Researcher: A phenylalanine on a strand marks one edge of this site, which otherwise runs mostly across helices. It belongs to a BlaI/MecI/CopY family transcriptional regulator from Sphingomonadales, possibly just one domain of it.

The target is: MIHRLPRREREVAEIIYAKGEASADDICRALSDPLSNAAVRSMLQRIAAKGMIRRHKVGRKFLYSAVRPCRLAREAALRRISRDYFDGSLACAARALAEMMHRESTAPGIAAAIPRHDAVGGIARR

The starting design, a minibinder with two helices, is: DELLERFNEFELGYQALAELLIEEIAKENGLSEEEVEMLEDIATRIGMKFIDAFNKLYEKYEKEQEANQ

Structure prediction before any mutation:
């Protein structure tokens, strides 16, 4: 996922990863080719959408940190989303995402690979 | 803020779910790296819709907190 970032977004993400945690102002100061604070904040939102950083609030400002959790933390978060939104069914969660991906797809060949209507058989067997 | 933390946990769970599903699709269909990247891009676009919806909710929540002061 990180290697799919546009060049400027990758620069921002790398600053956060190196520092562990950074504000938008910290990132503005660290960029060798400067960007406005507004441009940096817009990039931070896009990077967050790609699952690479998270934000939290300290006083009146946001701080951004890398999302690199261990396998156990990822498994716990997955179980939590299944419990909270899909009645504890991982298969139901996978089916819902597959349907959403099918609707978002613009490539017929890839759309055919995305499962429809039924539980994702490989996930259930695994 | 508890709302922000709950959304951060949802994002982590979403990314874990997307990775699991994409790995399974790729394995069952013998997809190339380029085809896997197409699936990852689709999952990212869905993730951006979740963030946009949350940001609107969070802005409304903050305005209501200010109005209650």
């Amino acid at each position: 996922m990180i290697h799919r970032l546009p060049r400027r977004e990758r620069e921002v993400a790398e600053i956060i990863y190196a520092k562990g945690e950074a504000s938008a102002d910290d990132i503005c100061r660290a960029l060798s080719d400067p960007l406005s604070n507004a441009a940096v904040r817009s990039m931070l939102q896009r990077i967050a959408a790609k699952g690479m950083i998270r934000r939290h609030k300290v006083g009146r400002k946001f701080l951004y940190s890398a999302v690199r959790p261990c396998r156990l933390a990822r498994e716990a978060a997955l179980r939590r989303i299944s419990r909270d939104y899909f009645d504890g069914s991982l298969a139901c969660a996978a089916r819902a995402l597959a349907e959403m991906m099918h609707r978002e797809s613009t490539a017929p060949g890839i759309a055919a690979a995305i499962p429809r209507h039924d539980a994702v058989g490989g996930i259930a067997r695994r | 803020d508890e709302l922000l933390e709950r959304f951060n946990e949802f994002e982590l769970g979403y990314q874990a779910l997307a990775e699991l599903l994409i790995e399974e699709i790729a394995k069952e269909n013998g997809l190339s790296e380029e085809e896997v990247e197409m699936l990852e891009d689709i999952a990212t676009r869905i993730g951006m819709k979740f963030i946009d919806a949350f940001n609107k909710l969070y802005e409304k929540y903050e305005k209501e907190q200010e109005a209650n002061q």

Modeller: None of these binders has been made or assayed, so structures and binding effects alike are predictions. Each round is compared with the template, the best design up to that point.

Researcher: The first round changes binder Glu19 to Leu and Glu35 to Ala. Glu19 forms a salt bridge with target Arg74, and Glu35 rests against target Ile110. What happens?

Modeller: Predicted binding is much weaker, and no reliable bound arrangement emerges. Leucine cannot pair with arginine's charge and alanine has little reach, but either replacement could be responsible.

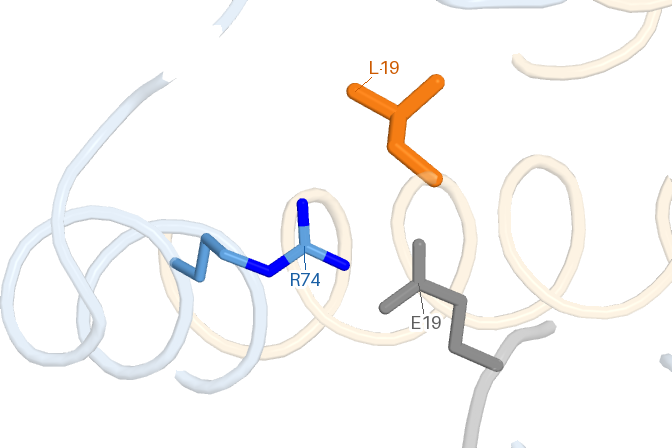
Glu19 to Leu beside target Arg74, with the old side chain gray, the new one orange and target residues blue. Here and below, any dashes link polar atoms that lie close in one sampled model; the description keeps to bonds found in a majority of the models.

Researcher: What about Leu4 to Ile with Asn8 to Arg? Leu4 lies against the target's Arg55, His56 and Phe62, while Asn8 touches its Arg54 and hydrogen-bonds to the Arg55 backbone.

Modeller: Computed binding goes down, and the binder's placement becomes uncertain. Isoleucine's earlier branch may fit poorly, or the new arginine may be repelled by the target's arginines. This round cannot separate them.

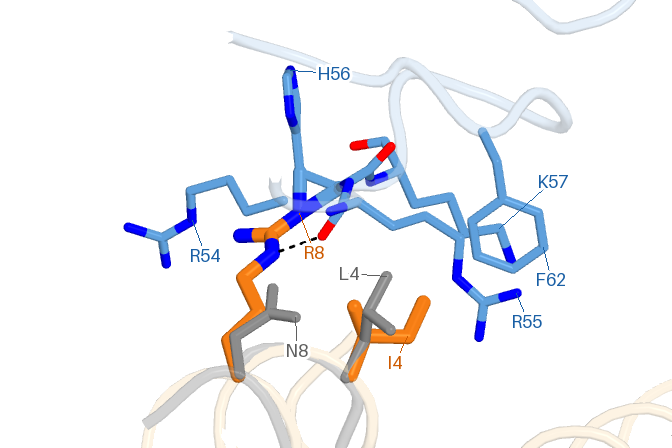
Leu4 to Ile and Asn8 to Arg near target Arg54, Arg55, His56 and Phe62.

Researcher: Binder Glu24 contacts target Gly122 and Ile123. How does Glu24 to Gln fare?

Modeller: Predicted binding is essentially unchanged, so the template stays. Glutamine still meets Ile123, and its similar length suggests that reach matters more than charge here.

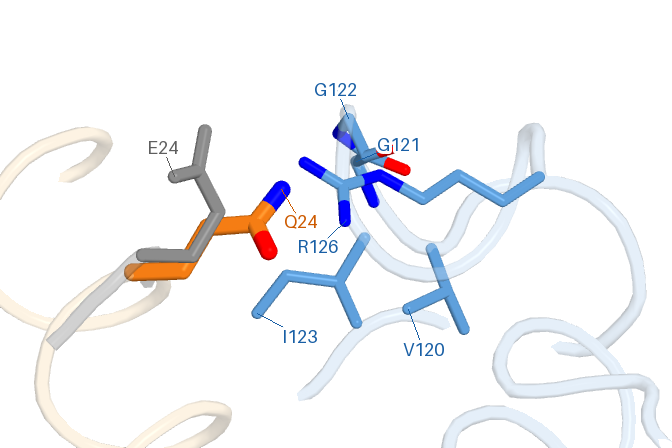
Glu24 to Gln near target Gly122, Ile123 and Arg126.

Researcher: Next is Gln15 to Asn, where the binder's first helix meets Gly51 in a target loop.

Modeller: This is expected to be a stronger binder, and it becomes the template. Asparagine touches the same glycine. A shorter amide may settle more easily against the backbone there, though the contacts show no clear cause.

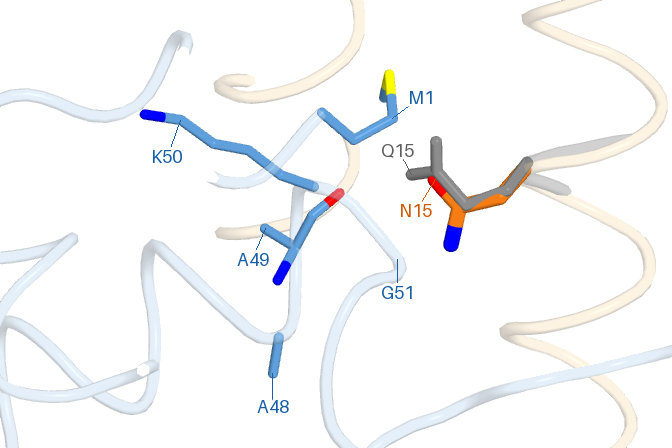
Gln15 to Asn beside target Ala49, Lys50 and Gly51.

Researcher: On the binder's second helix, Met48 leans on target Arg46 and Ala49. What does Met48 to Ala do?

Modeller: Computed binding goes down sharply, leaving no dependable pose. Methionine's long, flexible side chain probably covers nonpolar surface that a lone methyl group cannot reach.

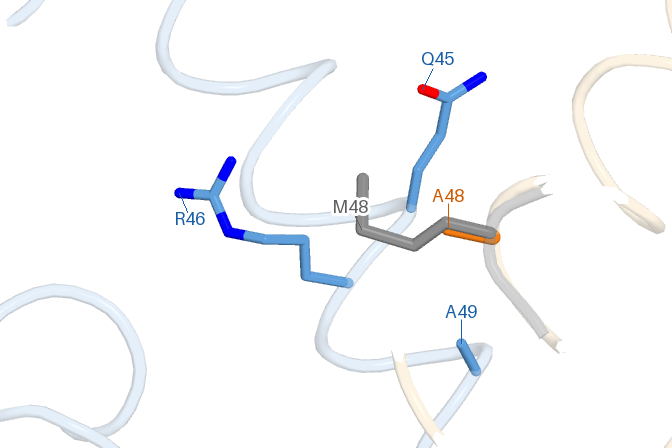
Met48 to Ala near target Gln45, Arg46 and Ala49.

Researcher: And Glu40 to Arg? The glutamate only grazes target Arg4.

Modeller: Predicted binding holds about level, and the replacement is not kept. The new arginine puts positive charge near Arg4, but such a peripheral position seems to tolerate it, perhaps because water screens the charges.

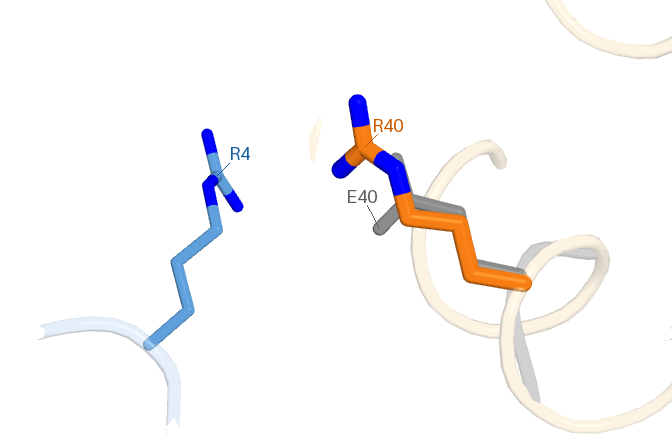
Glu40 to Arg beside target Arg4.

Researcher: Binder Leu12 sits against the target's Pro69 and Ala77. Suppose we take Leu12 to Arg.

Modeller: That is expected to be a far weaker binder, with no well-defined position on the target. Proline and alanine offer nothing to offset a buried charge, and nearby target arginines may add repulsion.

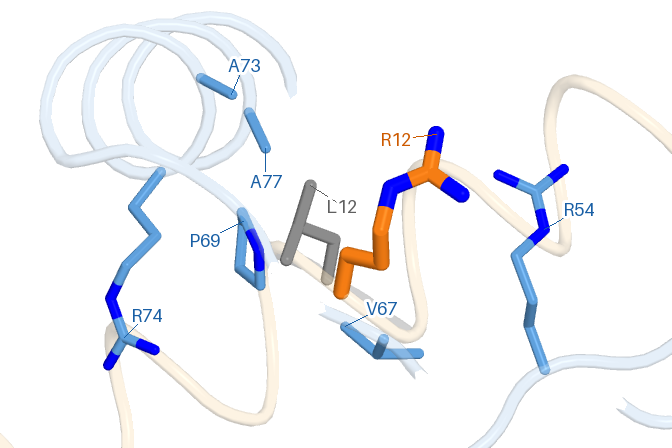
Leu12 to Arg among target Arg54, Pro69, Arg74 and Ala77.

Researcher: What about Leu4 to Tyr, starting from that contact with target Arg55, His56 and Phe62?

Modeller: Predicted binding is weaker. Tyrosine keeps Phe62 but meets target Lys57 in place of Arg55 and His56. Binder Met48 picks up target Gln45, while binder Asn8 loses its backbone hydrogen bond and binder Tyr58 leaves Phe62. The bulky ring seems to displace its neighbours.

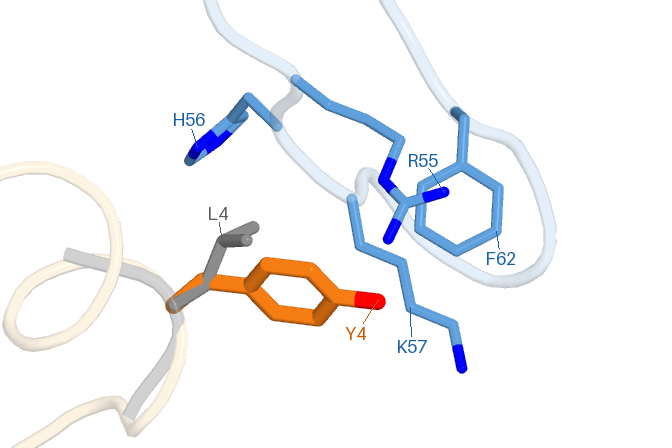
Leu4 to Tyr against target Arg55, His56, Lys57 and Phe62.

Researcher: Now Ile46 to Phe. This binder residue nestles against target Met100, Met101 and Glu104.

Modeller: Computed binding goes down a long way, and the complex has no trustworthy arrangement. Both side chains are hydrophobic, so shape is the likelier problem: a rigid ring may not fit where isoleucine does.

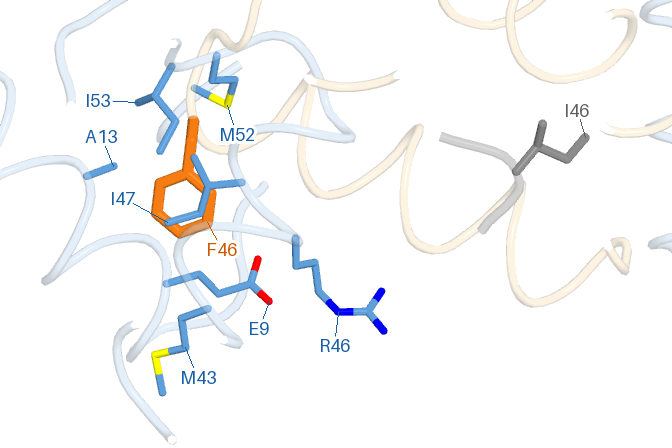
Ile46 to Phe, shown with target residues including Met43, Arg46, Ile47 and Met52.

Researcher: Binder Ala18 makes only glancing contact with target Leu97. What comes of Ala18 to Leu?

Modeller: It is expected to be a weaker binder. Leucine reaches target Leu97 and Met101, and some contacts appear elsewhere, but binder Tyr14, Ile22 and Glu24 lose their hold on target Leu97, Met101 and Ile123, respectively. The added bulk probably crowds an already fitted surface.

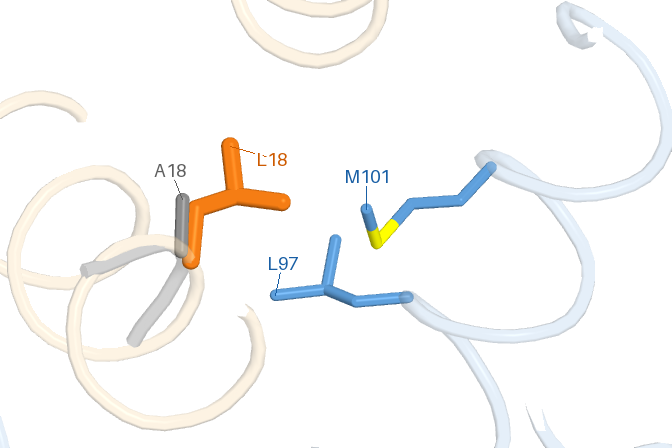
Ala18 to Leu beside target Leu97 and Met101.

Researcher: Binder Tyr14 also rests on target Leu97. How about Tyr14 to Ala?

Modeller: Predicted binding is far weaker, and where the binder sits is no longer clear. Removing the ring likely leaves a gap over the target's hydrophobic surface.

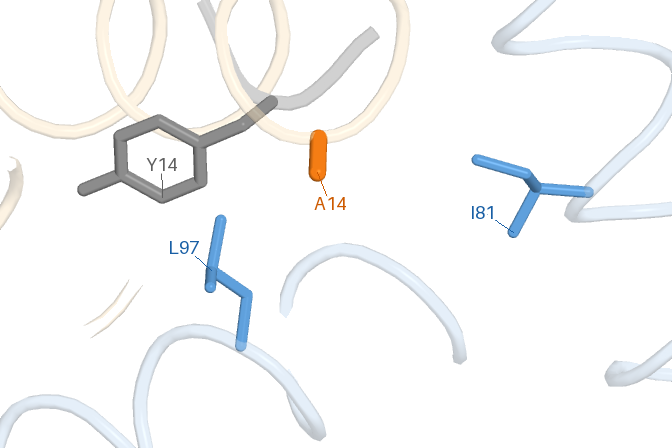
Tyr14 to Ala near target Ile81 and Leu97.

Researcher: In the template, Glu24 touches target Ile123. What happens with Glu24 to Asp?

Modeller: Computed binding goes down. Aspartate only skims target Gly122 and Ile123; binder Ile22 also loses target Met101, while binder Thr44 gains target Ala49. Glutamine keeps the length and is tolerated, whereas aspartate keeps the charge and is not, which points to reach.

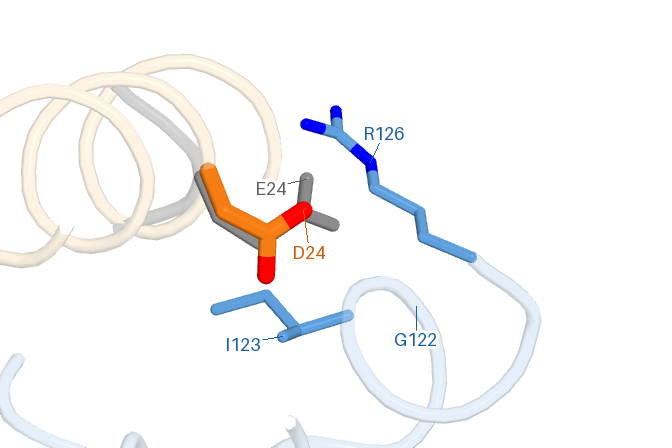
Glu24 to Asp near target Gly122, Ile123 and Arg126.

Researcher: Then there is Leu21 to Asn. The leucine is surrounded by the target's Leu97, Ala98 and Ile123.

Modeller: This is expected to be a much weaker binder, and no convincing complex forms. An amide in that oily setting would probably give up its water without finding hydrogen-bond partners.

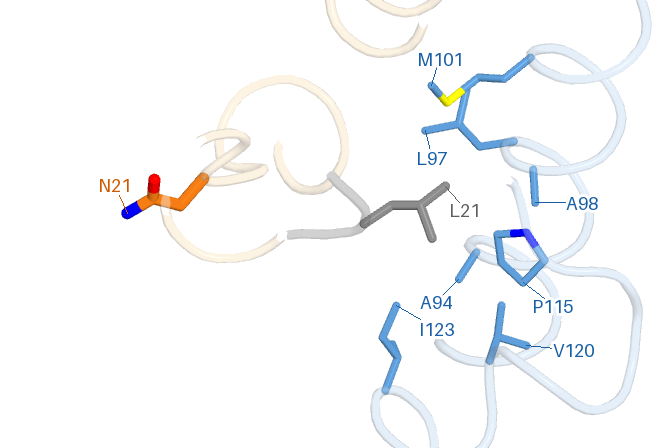
Leu21 to Asn among target Leu97, Ala98, Met101 and Ile123.

Researcher: The next round combines Asp52 to Glu and Asn55 to Asp. Binder Asp52 brushes target Gln45, and binder Asn55 hydrogen-bonds to target Arg55.

Modeller: Predicted binding is stronger, and both replacements enter the template. Asp55 forms a salt bridge with Arg55, Glu52 still only brushes Gln45, and binder Ile22 slips off target Met101. The charge pair is a plausible reason, but neither replacement appears alone, so the credit stays open.

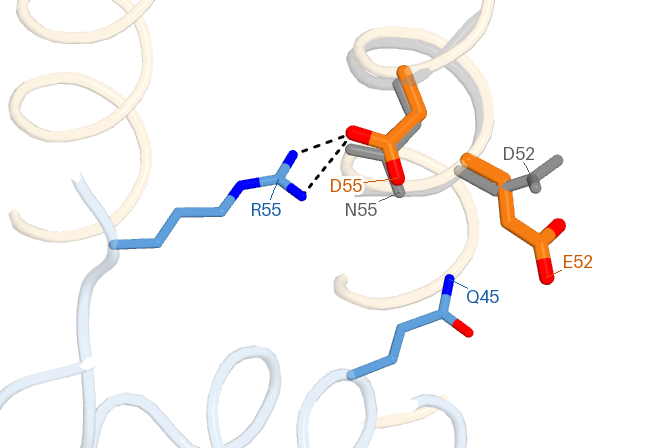
Asn55 to Asp and Asp52 to Glu with target Arg55 and Gln45.

Researcher: What of Asp1 to Asn? The binder's first residue has no lasting contact with the target.

Modeller: Computed binding goes up substantially, making this the new template. Asparagine has no lasting contact either. Far away, binder Glu24 gains a salt bridge with target Arg126, although binder Lys27 also comes near that positive charge. The contacts offer no direct explanation for so large a gain.

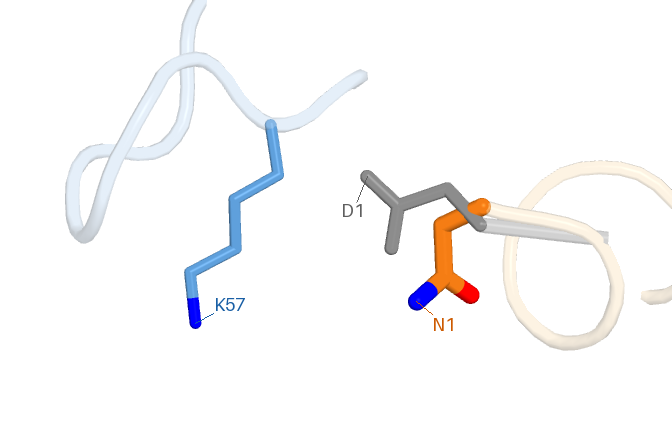
Asp1 to Asn, shown with target Lys57.

Researcher: Binder Leu20 lies against target Leu90, Ile123 and Arg126. How does Leu20 to Glu do?

Modeller: Predicted binding is much weaker, with no settled pose. Although an arginine is close, the likely cost of pressing a carboxylate against leucine and isoleucine seems to outweigh any attraction.

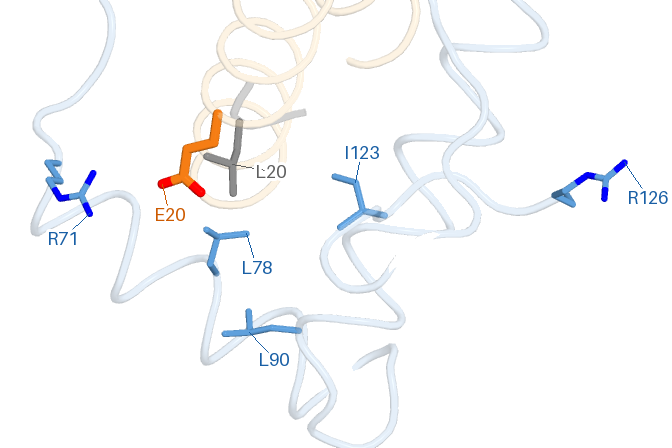
Leu20 to Glu among target Leu78, Leu90, Ile123 and Arg126.

Researcher: Now Leu4 to Tyr comes with Met38 to Phe. Leu4 still touches target Arg55, His56 and Phe62, and Met38 touches target Ile110.

Modeller: The pair is expected to give a weaker binder. Phe38 keeps Ile110 and adds target Ala107, and binder Ile22 regains target Met101. But Tyr4 again shifts toward target Lys57, and binder Tyr58 again loses Phe62. That echoes tyrosine alone, so it may explain the decline; phenylalanine's own effect is unresolved.

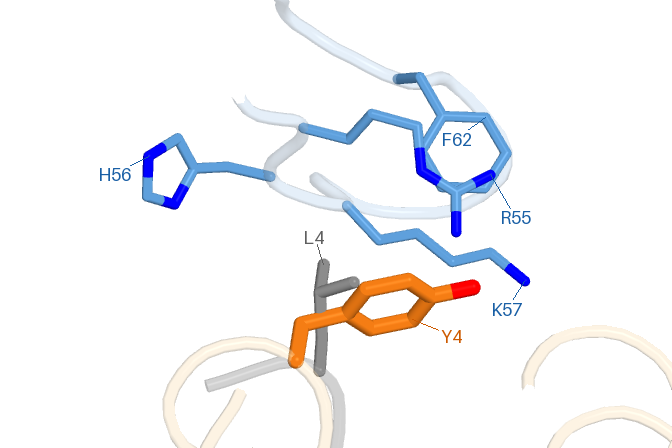
Leu4 to Tyr near target Arg55, His56, Lys57 and Phe62.

Researcher: And Leu4 to Gln, against those same target strand residues?

Modeller: Computed binding goes down steeply. Glutamine hardly reaches target Arg55 and Phe62, and binder Tyr58 loses Phe62 as well. Taken with the isoleucine and tyrosine rounds, this suggests the spot suits both leucine's shape and its nonpolar character.

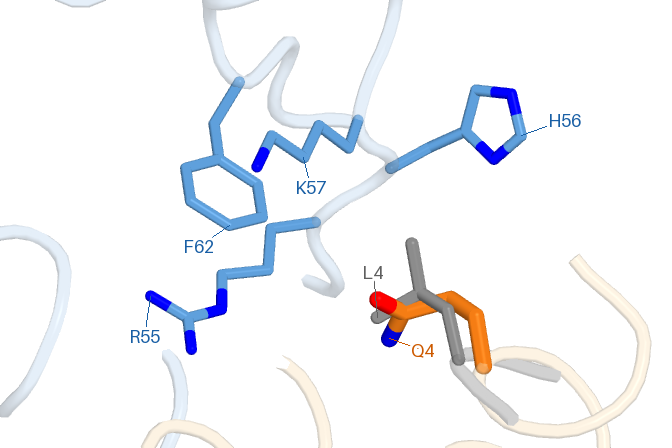
Leu4 to Gln beside target Arg55, His56 and Phe62.

Researcher: What about Phe54 to Ala with Glu62 to Ser? Binder Phe54 grazes target Arg55, and binder Glu62 forms a salt bridge with target Lys57.

Modeller: Predicted binding is far weaker. Neither new residue keeps steady contact, and binder Ala16 and Arg45 lose packing against target Leu78 and Glu104, respectively. The missing salt bridge may matter, or the ring may brace the binder's own helices; the two effects are not separated.

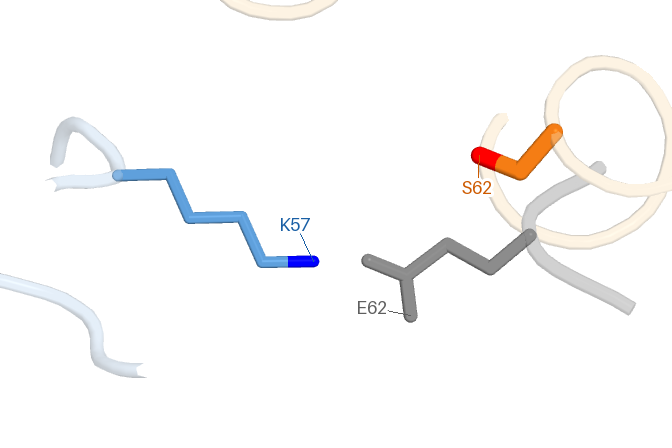
Glu62 to Ser near target Lys57.

Researcher: Which design comes out best overall?

Modeller: The one carrying Asp1 to Asn, Gln15 to Asn, Asp52 to Glu and Asn55 to Asp. Its predicted binding is much stronger than the starting design's, and its interface is modelled with confidence.

Its sequence is: NELLERFNEFELGYNALAELLIEEIAKENGLSEEEVEMLEDIATRIGMKFIEAFDKLYEKYEKEQEANQ

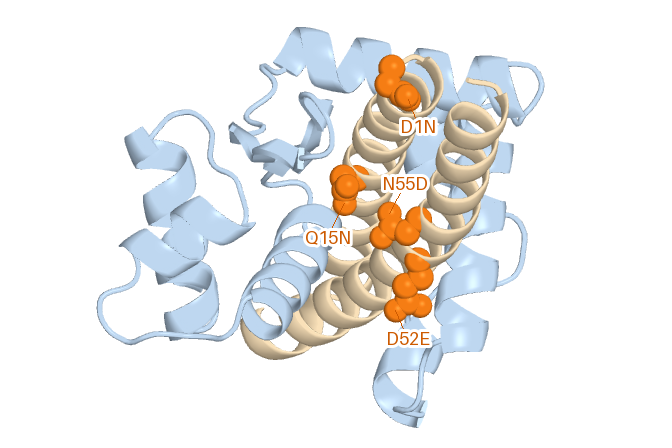
The whole final complex, with the target pale blue, the binder pale orange and side chains that differ from the start as orange spheres.

Researcher: So what does this target want from a binder?

Modeller: The predictions favor closely fitted hydrophobic side chains along both helices. On the first, these are Leu4 against target Phe62, Leu12 against target Pro69 and Ala77, Tyr14 and Leu21 against target Leu97, and Leu20 against target Leu90 and Ile123. On the second, they are Ile46 against target Met100 and Met101, and Met48 against target Arg46 and Ala49.

Around these, the favored design sets binder Glu19, Asp55 and Glu62 opposite target Arg74, Arg55 and Lys57, though each is varied only alongside another replacement. Binder position 24 seems to need the length of glutamate or glutamine, and position 18 does better small. Asparagine is favored at positions 1 and 15 for less clear reasons, while position 40 accepts either charge.

The predictions argue against polar or charged side chains at the hydrophobic positions, against trimming Tyr14 or Met48 to alanine, and against extra bulk at binder positions 4, 18 and 46, even when it brings new contacts.